# Minibinder mutations against the Culicoides protein CSON008397

Target, CSON008397: MRPNLTFLVFLGTILSSSAYDMARLNPVYESCKLNFPNIQTFPTIEQMTSINFETADPQIKCFIHCLSESTGEVDANGVLVTSGLLAMGWSDEGKVSSAVNECIGIKGIDKCDTSYQQYGCFMMKMM

Starting binder: ETILEKLLKLVKKEAKKKEGFSPLIFFYIFIYLFHNYPPEEAQEIMKKLQEAVEKAIESGEISFN

Predicted starting complex, target first:
């Protein structure tokens, strides 16, 4: 049995011309970037080889919350929103709803951590 | 070494971790590409990375635990 595959992040979330709504994401990205100036000191690929992604920099977590809240995919508390995920291009409704239900119980230390953990869980389930 | 080769190596390393694969690596890859490349180029690199990862999974070179 194959484990859950996270390459759907590339298909559904990051960049597919047939899936994720990049036209809606682009202005959100620019707007959120204004509130997180330290993003411009982002790690190089070589530095990423030694990063523990589960204990990510709080600035990165809050940037992710800003993006996903502004697209409607999570709420102000960092909790996944099924209708917002569908609106951004995640499919299909049954699979999305099921994945949300499996991940919505995760509670982080704050809204940023909650969005980071819940969205990460959601990405794993969408395989 | 190309950017695509570097990114694929990064994904392969994460897939081999004892702790299991963290999907949060893709947030980092996404931000890195949009920080360092024009949007159209970042999208193309991501498509190629996606194809390479899919092929590696099909061949058994990558497995997630």
């Amino acid at each position: 049995m194959r484990p859950n595959l996270t390459f759907l992040v590339f298909l559904g979330t990051i960049l597919s011309s047939s899936a994720y709504d990049m036209a809606r994401l682009n202005p959100v990205y620019e707007s959120c970037k204004l509130n997180f100036p330290n993003i411009q000191t982002f790690p190089t690929i070589e530095q990423m080889t030694s990063i523990n992604f589960e204990t990510a920099d709080p600035q990165i977590k809050c940037f992710i919350h800003c993006l996903s809240e502004s697209t409607g995919e999570v709420d102000a508390n960092g909790v996944l929103v099924t209708s917002g995920l569908l609106a951004m291009g995640w499919s299909d409704e049954g699979k999305v709803s099921s994945a949300v239900n499996e991940c919505i119980g995760i509670k982080g230390i704050d809204k940023c951590d909650t969005s980071y953990q819940q969205y990460g869980c959601f990405m794993m389930k969408m395989m | 070494e190309t950017i695509l080769e570097k990114l694929l190596k990064l994904v392969k390393k994460e897939a081999k971790k004892k702790e299991g694969f963290s999907p949060l690596i893709f947030f980092y890859i996404f931000i890195y590409l949009f920080h360092n490349y024009p949007p159209e180029e970042a999208q193309e690199i991501m498509k190629k990375l996606q194809e390479a990862v899919e092929k590696a999974i099909e061949s058994g070179e990558i497995s997630f635990n």

All structures and binding effects described here were predicted by a model, not measured in a laboratory.

## Trial 1: S22 to I, I29 to V

When S to I at position 22 and I to V at position 29 were introduced, the predicted complex was weaker, and the starting binder remained the current lead. S22, in binder helix 2, had hydrogen-bonded to target E54. Isoleucine lacks the hydroxyl for that bond and found no steady partner, which may explain the decline. Position 29 made no stable contact in either form.

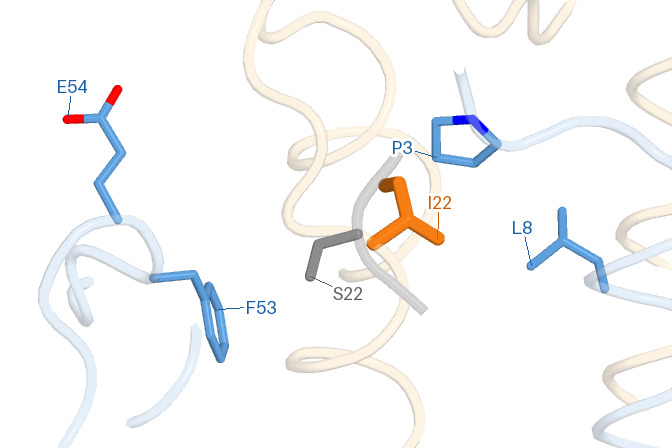
S to I at position 22 near target F53 and E54, with the old side chain gray, the new one orange and target residues blue. Throughout, dashed lines are the polar contacts of just the one model drawn; the discussion ignores those that don't recur across predictions.

## Trial 2: E14 to S, Y32 to L

For E to S at position 14 with Y to L at position 32, the predicted binding verdict was strongly unfavorable, and both were discarded. E14 in binder helix 1 had rested on target F53, while Y32 in helix 2 had covered target F42, T44, I45 and M48. The variant could not be placed reliably. Shortening both side chains probably removed needed packing, although their effects could not be separated.

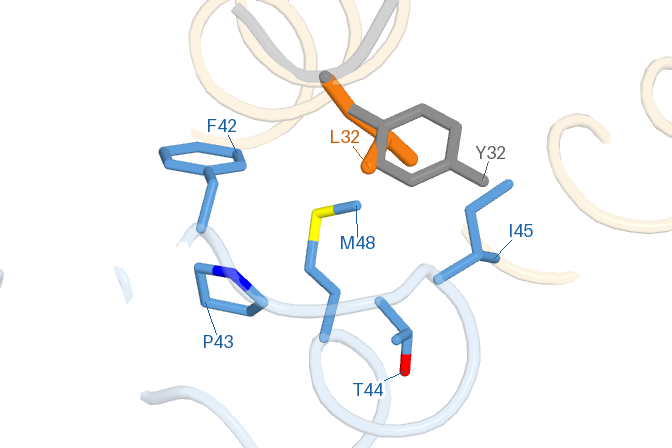
Y to L at position 32, overlaid on the earlier pose, near target F42, T44, I45 and M48.

## Trial 3: F26 to Q, Y28 to V

As a result of F to Q at position 26 and Y to V at position 28, much predicted affinity was lost, and neither was kept. In helix 2, binder F26 had touched target V9, and Y28 had lain among target F42, M48, I51, F53, A56 and I60. No dependable pose emerged. Valine is plausibly too small for that hydrophobic pocket, though the polar glutamine may also have contributed.

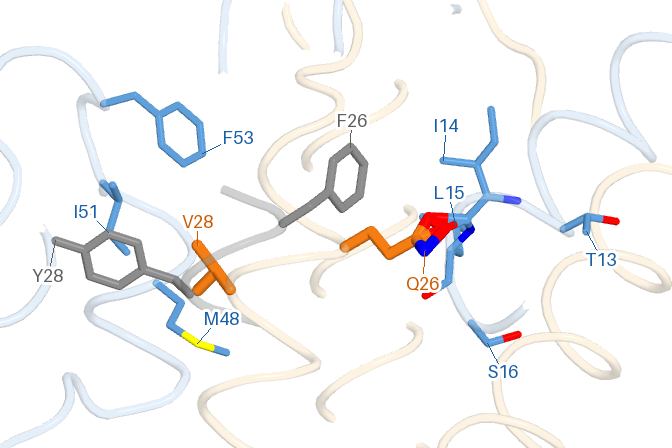
Y to V at position 28 and F to Q at position 26, with target residues including M48, I51 and F53.

## Trial 4: L24 to F, E54 to Q

With L to F at position 24 and E to Q at position 54 in place, the modelled complex was about as tight as before, so the current lead stood. Binder F24 kept leucine's contacts with target F53, E54 and Y116 and added G120, suggesting room for a larger hydrophobic group. In helix 3, binder Q54 newly reached target L8, while binder I57 left target L5.

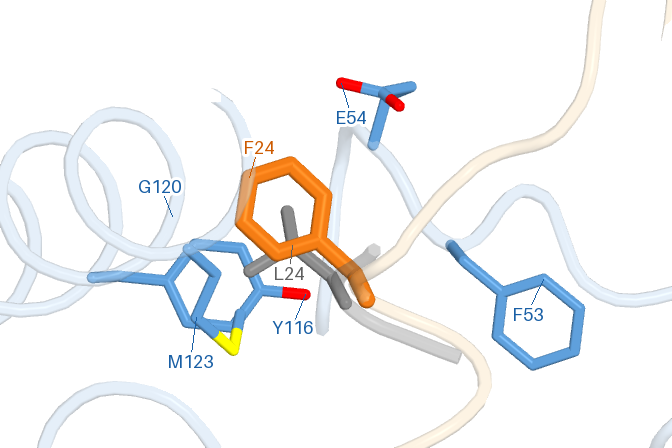
L to F at position 24 beside target F53, E54, Y116 and G120.

## Trial 5: F30 to Y, I57 to M

Looking at F to Y at position 30 with I to M at position 57, the computed verdict was favorable, and the variant became the current lead. Binder Y30, in helix 2, preserved the ring packing against target L25 and Y29, reached L67 and hydrogen-bonded to the L25 backbone. In helix 3, M57 gave up isoleucine's contact with target L5. The added hydroxyl was the likelier source of the gain, although it was not tested alone.

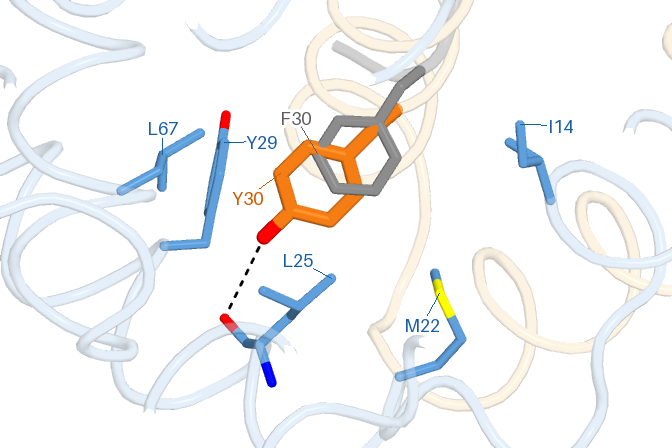
F to Y at position 30 among target M22, L25, Y29 and L67.

## Trial 6: F34 to M, H35 to Q

Following F to M at position 34 and H to Q at position 35, predicted affinity was gained, and both helix 2 mutations were carried forward. Binder M34 lay against target N26 and Y29, as phenylalanine had. Binder H35 had hydrogen-bonded to target Y29 and the Q40 backbone, whereas Q35 bonded to the backbone of I39 and F42. A flexible amide may suit the exposed backbone of this target loop. Binder Y30 also acquired a hydrogen bond to target N26.

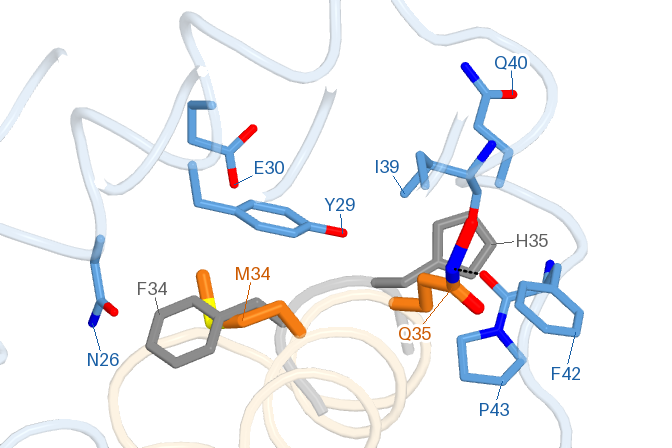
H to Q at position 35 and F to M at position 34, near target N26, Y29, I39, Q40 and F42.

## Trial 7: S22 to A, Y30 to F

When S to A at position 22 and Y to F at position 30 were introduced, the predicted complex was weaker, and the current lead was retained. Binder F30 still packed against target M22, L25 and Y29 but could not hydrogen-bond to N26. Binder A22 lost serine's contact with target F53, and the pose moved. Together with trial 5, this suggested that the tyrosine hydroxyl mattered.

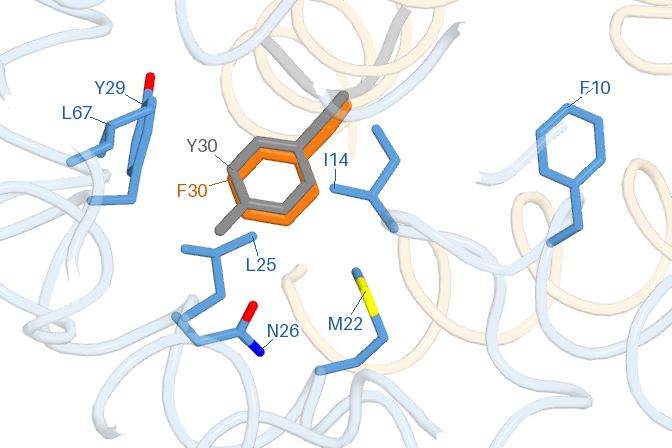
Y to F at position 30 near target M22, L25, N26 and Y29.

## Trial 8: L10 to K, M46 to F

For L to K at position 10 with M to F at position 46, the modelled binding verdict was strongly unfavorable, and both were dropped. Binder L10 in helix 1 had packed against target M48 and T49, while M46 in helix 3 had no steady target partner. The variant's placement was uncertain. Burying a charge beside target M48 could have been costly, or the bulky phenylalanine could have disturbed the binder's fold.

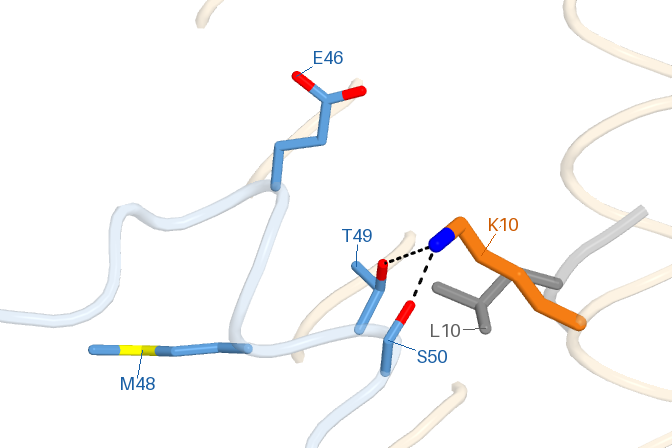
L to K at position 10 beside target M48 and T49.

## Trial 9: E14 to V, S22 to A

As a result of E to V at position 14 and S to A at position 22, computed affinity rose, and the variant became the current lead. Both binder positions touched target F53 before and after, and nonpolar side chains plausibly suited its ring better. Binder K17 gained a hydrogen bond to the target T49 backbone, and binder F21 moved from target M127 to Q117 and G120. Since A22 had also appeared in the unsuccessful trial 7, its own contribution remained unclear.

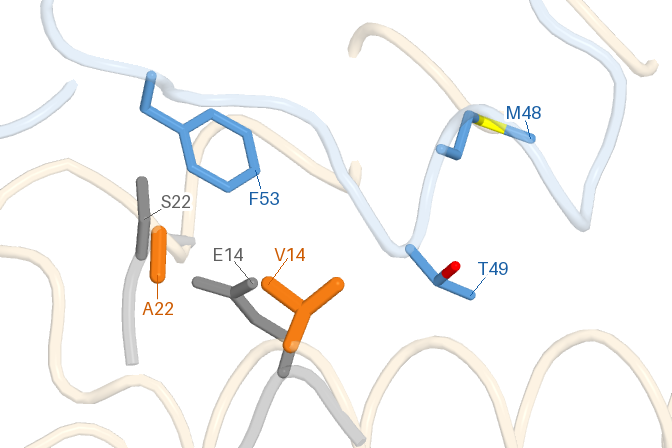
E to V at position 14 and S to A at position 22, near target M48, T49 and F53.

## Trial 10: I29 to Y, F64 to H

Once I to Y at position 29 and F to H at position 64 were introduced, the predicted complex was far weaker, and neither was adopted. Binder I29 had only grazed target M48, while F64, in the terminal loop, had lain on target M124 and M127. The model found no reliable arrangement. Histidine may have been too polar for these methionines, or tyrosine too large for position 29.

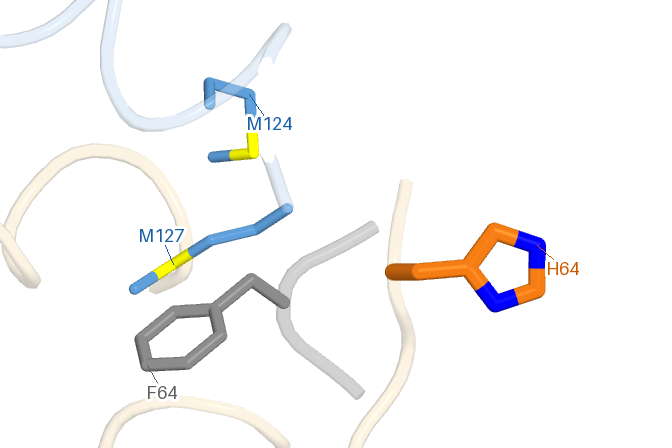
F to H at position 64, overlaid on the earlier pose, near target M124 and M127.

## Trial 11: Q50 to M, E54 to K

Looking at Q to M at position 50 with E to K at position 54, the predicted verdict was neutral, leaving the current lead unchanged. In helix 3, binder Q50 had brushed target A19 and Y20, and M50 merely brushed S17. Binder K54 reached target L15, where glutamate had no steady contact, while binder A22 left target F53. Both mutated positions appeared peripheral, consistent with tolerance of a charge reversal.

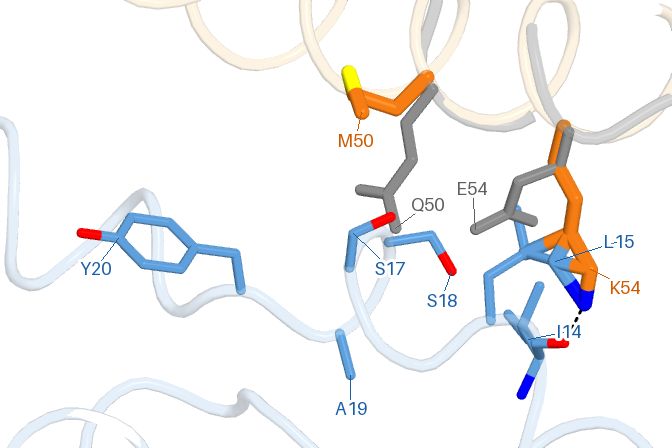
E to K at position 54 and Q to M at position 50, near target L15, S17, A19 and Y20.

## Trial 12: F21 to L, Q43 to A

Following F to L at position 21 and Q to A at position 43, predicted affinity was gained, giving a new current lead. Binder L21, early in helix 2, kept target Q117 and G120 and exchanged E54 for F53 and Y116. Leucine may have fitted better against these aromatic residues. In helix 3, binder A43 retained target M22 but lost A23, and alanine's helix preference may also have helped.

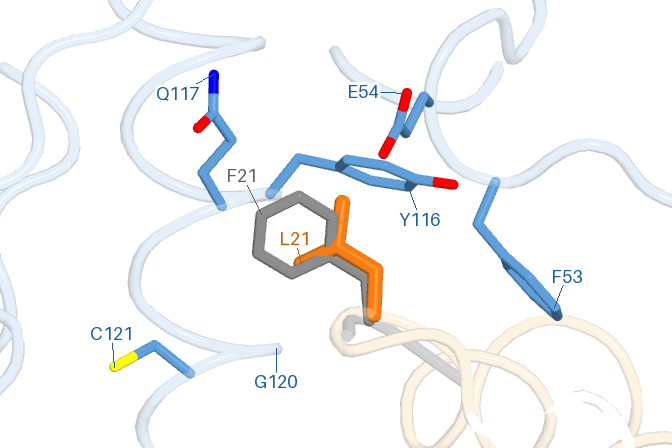
F to L at position 21 among target F53, E54, Y116, Q117 and G120.

## Trial 13: K6 to F, I25 to A

When K to F at position 6 and I to A at position 25 were introduced, the modelled complex was much weaker, and both were rejected. In helix 1, binder F6 packed on target I45 and T49, where lysine had only skimmed I45. In helix 2, binder A25 kept target F53 but no longer reached M48. The pose shifted, separating binder L24 from target F53 and binder F26 from target M127. Lost bulk at position 25 may have outweighed the new peripheral packing.

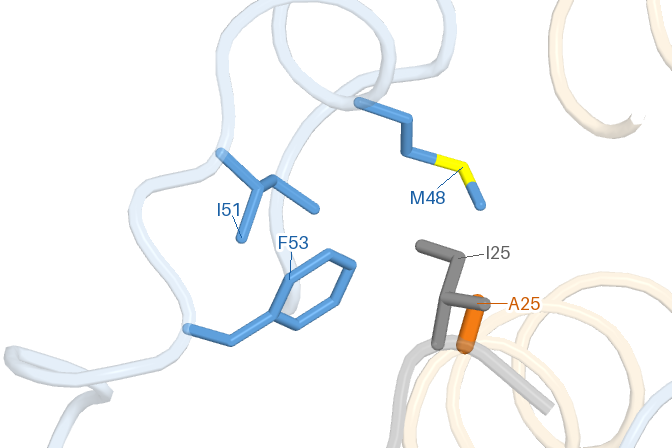
I to A at position 25 beside target M48, I51 and F53.

## Trial 14: E19 to M, L24 to S

For E to M at position 19 with L to S at position 24, the computed binding verdict was strongly unfavorable, and the current lead stood. Binder E19, in a loop, had lightly touched target I51, F53 and M124, whereas L24 had packed against F53, Y116 and G120. No trustworthy pose resulted. Given the tolerance of phenylalanine in trial 4, position 24 probably required hydrophobic bulk that serine lacked, though M19 could not be excluded as a cause.

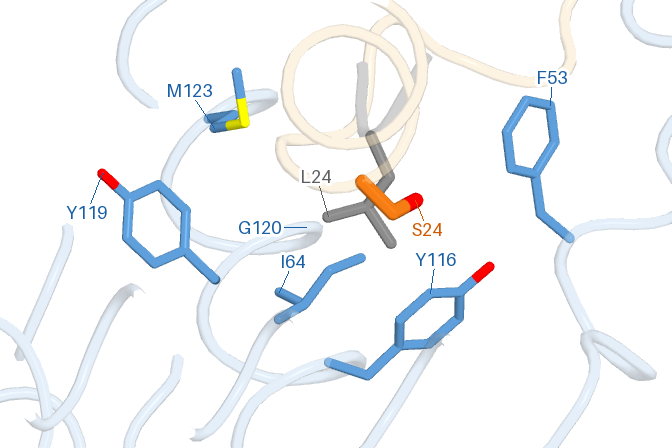
L to S at position 24, overlaid on the earlier pose, near target F53, Y116 and G120.

## Trial 15: Y30 to E, P39 to I

As a result of Y to E at position 30 and P to I at position 39, predicted affinity was lost, and neither was kept. Binder E30 touched only target Y20, giving up tyrosine's packing on M22, L25, Y29 and L67 and its hydrogen bond to N26. In helix 3, binder I39 packed on target M22, A23 and N26 but lacked proline's backbone hydrogen bond to N26. A carboxylate was probably ill suited to the largely nonpolar site around position 30.

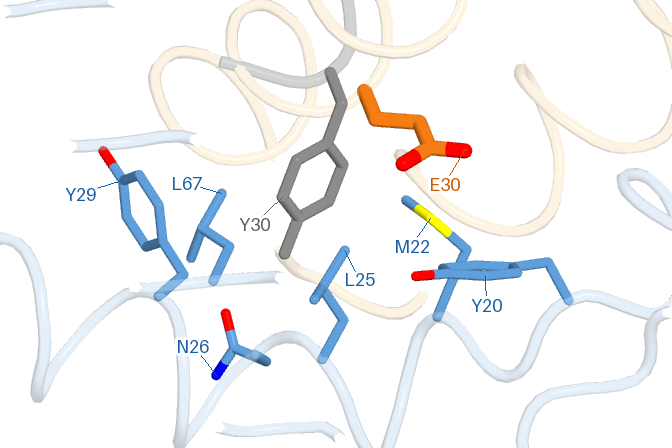
Y to E at position 30 near target Y20, M22, L25, N26, Y29 and L67.

## Trial 16: F26 to V, K47 to F

With F to V at position 26 and K to F at position 47 introduced, the predicted complex was weaker, so the current lead remained. Binder V26 kept target M123 but traded M127 for L11, perhaps being too short to span both methionines. Binder F47 reached target L8, where lysine had no steady contact, but its helix 3 neighbors let go: P39 from target N26, and A43 and M46 from target M22.

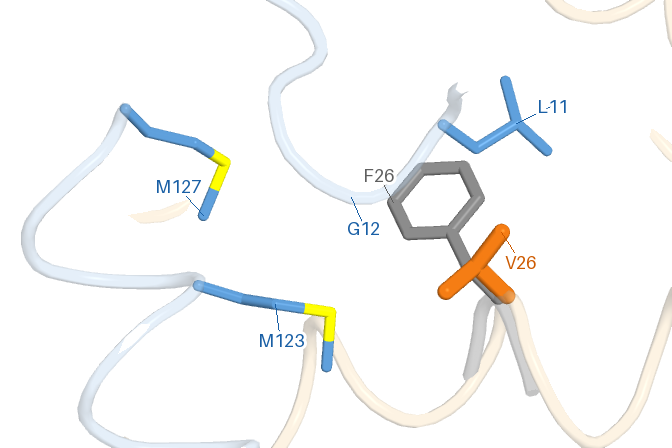
F to V at position 26 near target L11, M123 and M127.

## Trial 17: I31 to Y, F64 to V

Looking at I to Y at position 31 with F to V at position 64, the predicted verdict was strongly unfavorable, and both were discarded. Binder I31 in helix 2 had packed against target F42 and F63, and binder F64 against target M124 and M127. The variant had no well-defined pose. Tyrosine may have crowded the target phenylalanines, or valine may have left the methionines uncovered.

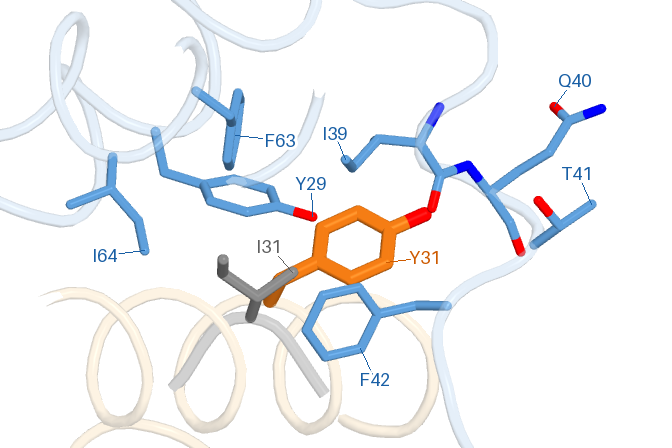
I to Y at position 31, overlaid on the earlier pose, near target F42 and F63.

## Final design and target preferences

The best design came from trial 12 and combined the mutations of trials 5, 6, 9 and 12. It was predicted to bind far better than the starting binder, with a confidently modelled interface.

Final binder: ETILEKLLKLVKKVAKKKEGLAPLIFFYIYIYLMQNYPPEEAAEIMKKLQEAVEKAMESGEISFN

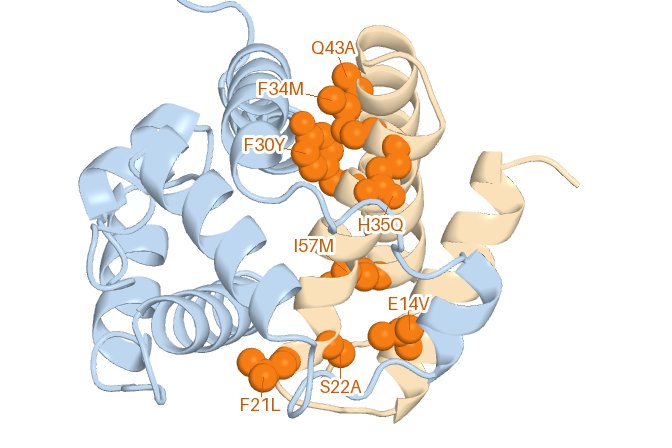
The final complex, with the target pale blue, the binder pale orange and side chains differing from the start as orange spheres.

Because mutations were always paired, preferences at single positions were inferred. The predictions favored a largely hydrophobic helix 2 as the core of the interface. Binder Y28 and Y32 supplied large rings around target F42 and M48, with I31 fitting against F42 and F63, and F27 against I64, L67 and Y119. Nonpolar residues at binder positions 14, 21, 24 and 25 surrounded target F53, and L10 covered target I45, M48 and T49. Phenylalanines at binder positions 26 and 64 suited the target methionines M123, M124 and M127.

Polar groups were favored where they had partners: binder Y30 with target N26, and binder Q35 with the backbone near target I39. Binder positions 50 and 54 appeared tolerant. The predictions disfavored variants that shrank binder positions 25, 26, 28, 32 or 64, placed charged or small polar side chains at 10, 24 or 30, or put tyrosine at 29 or 31.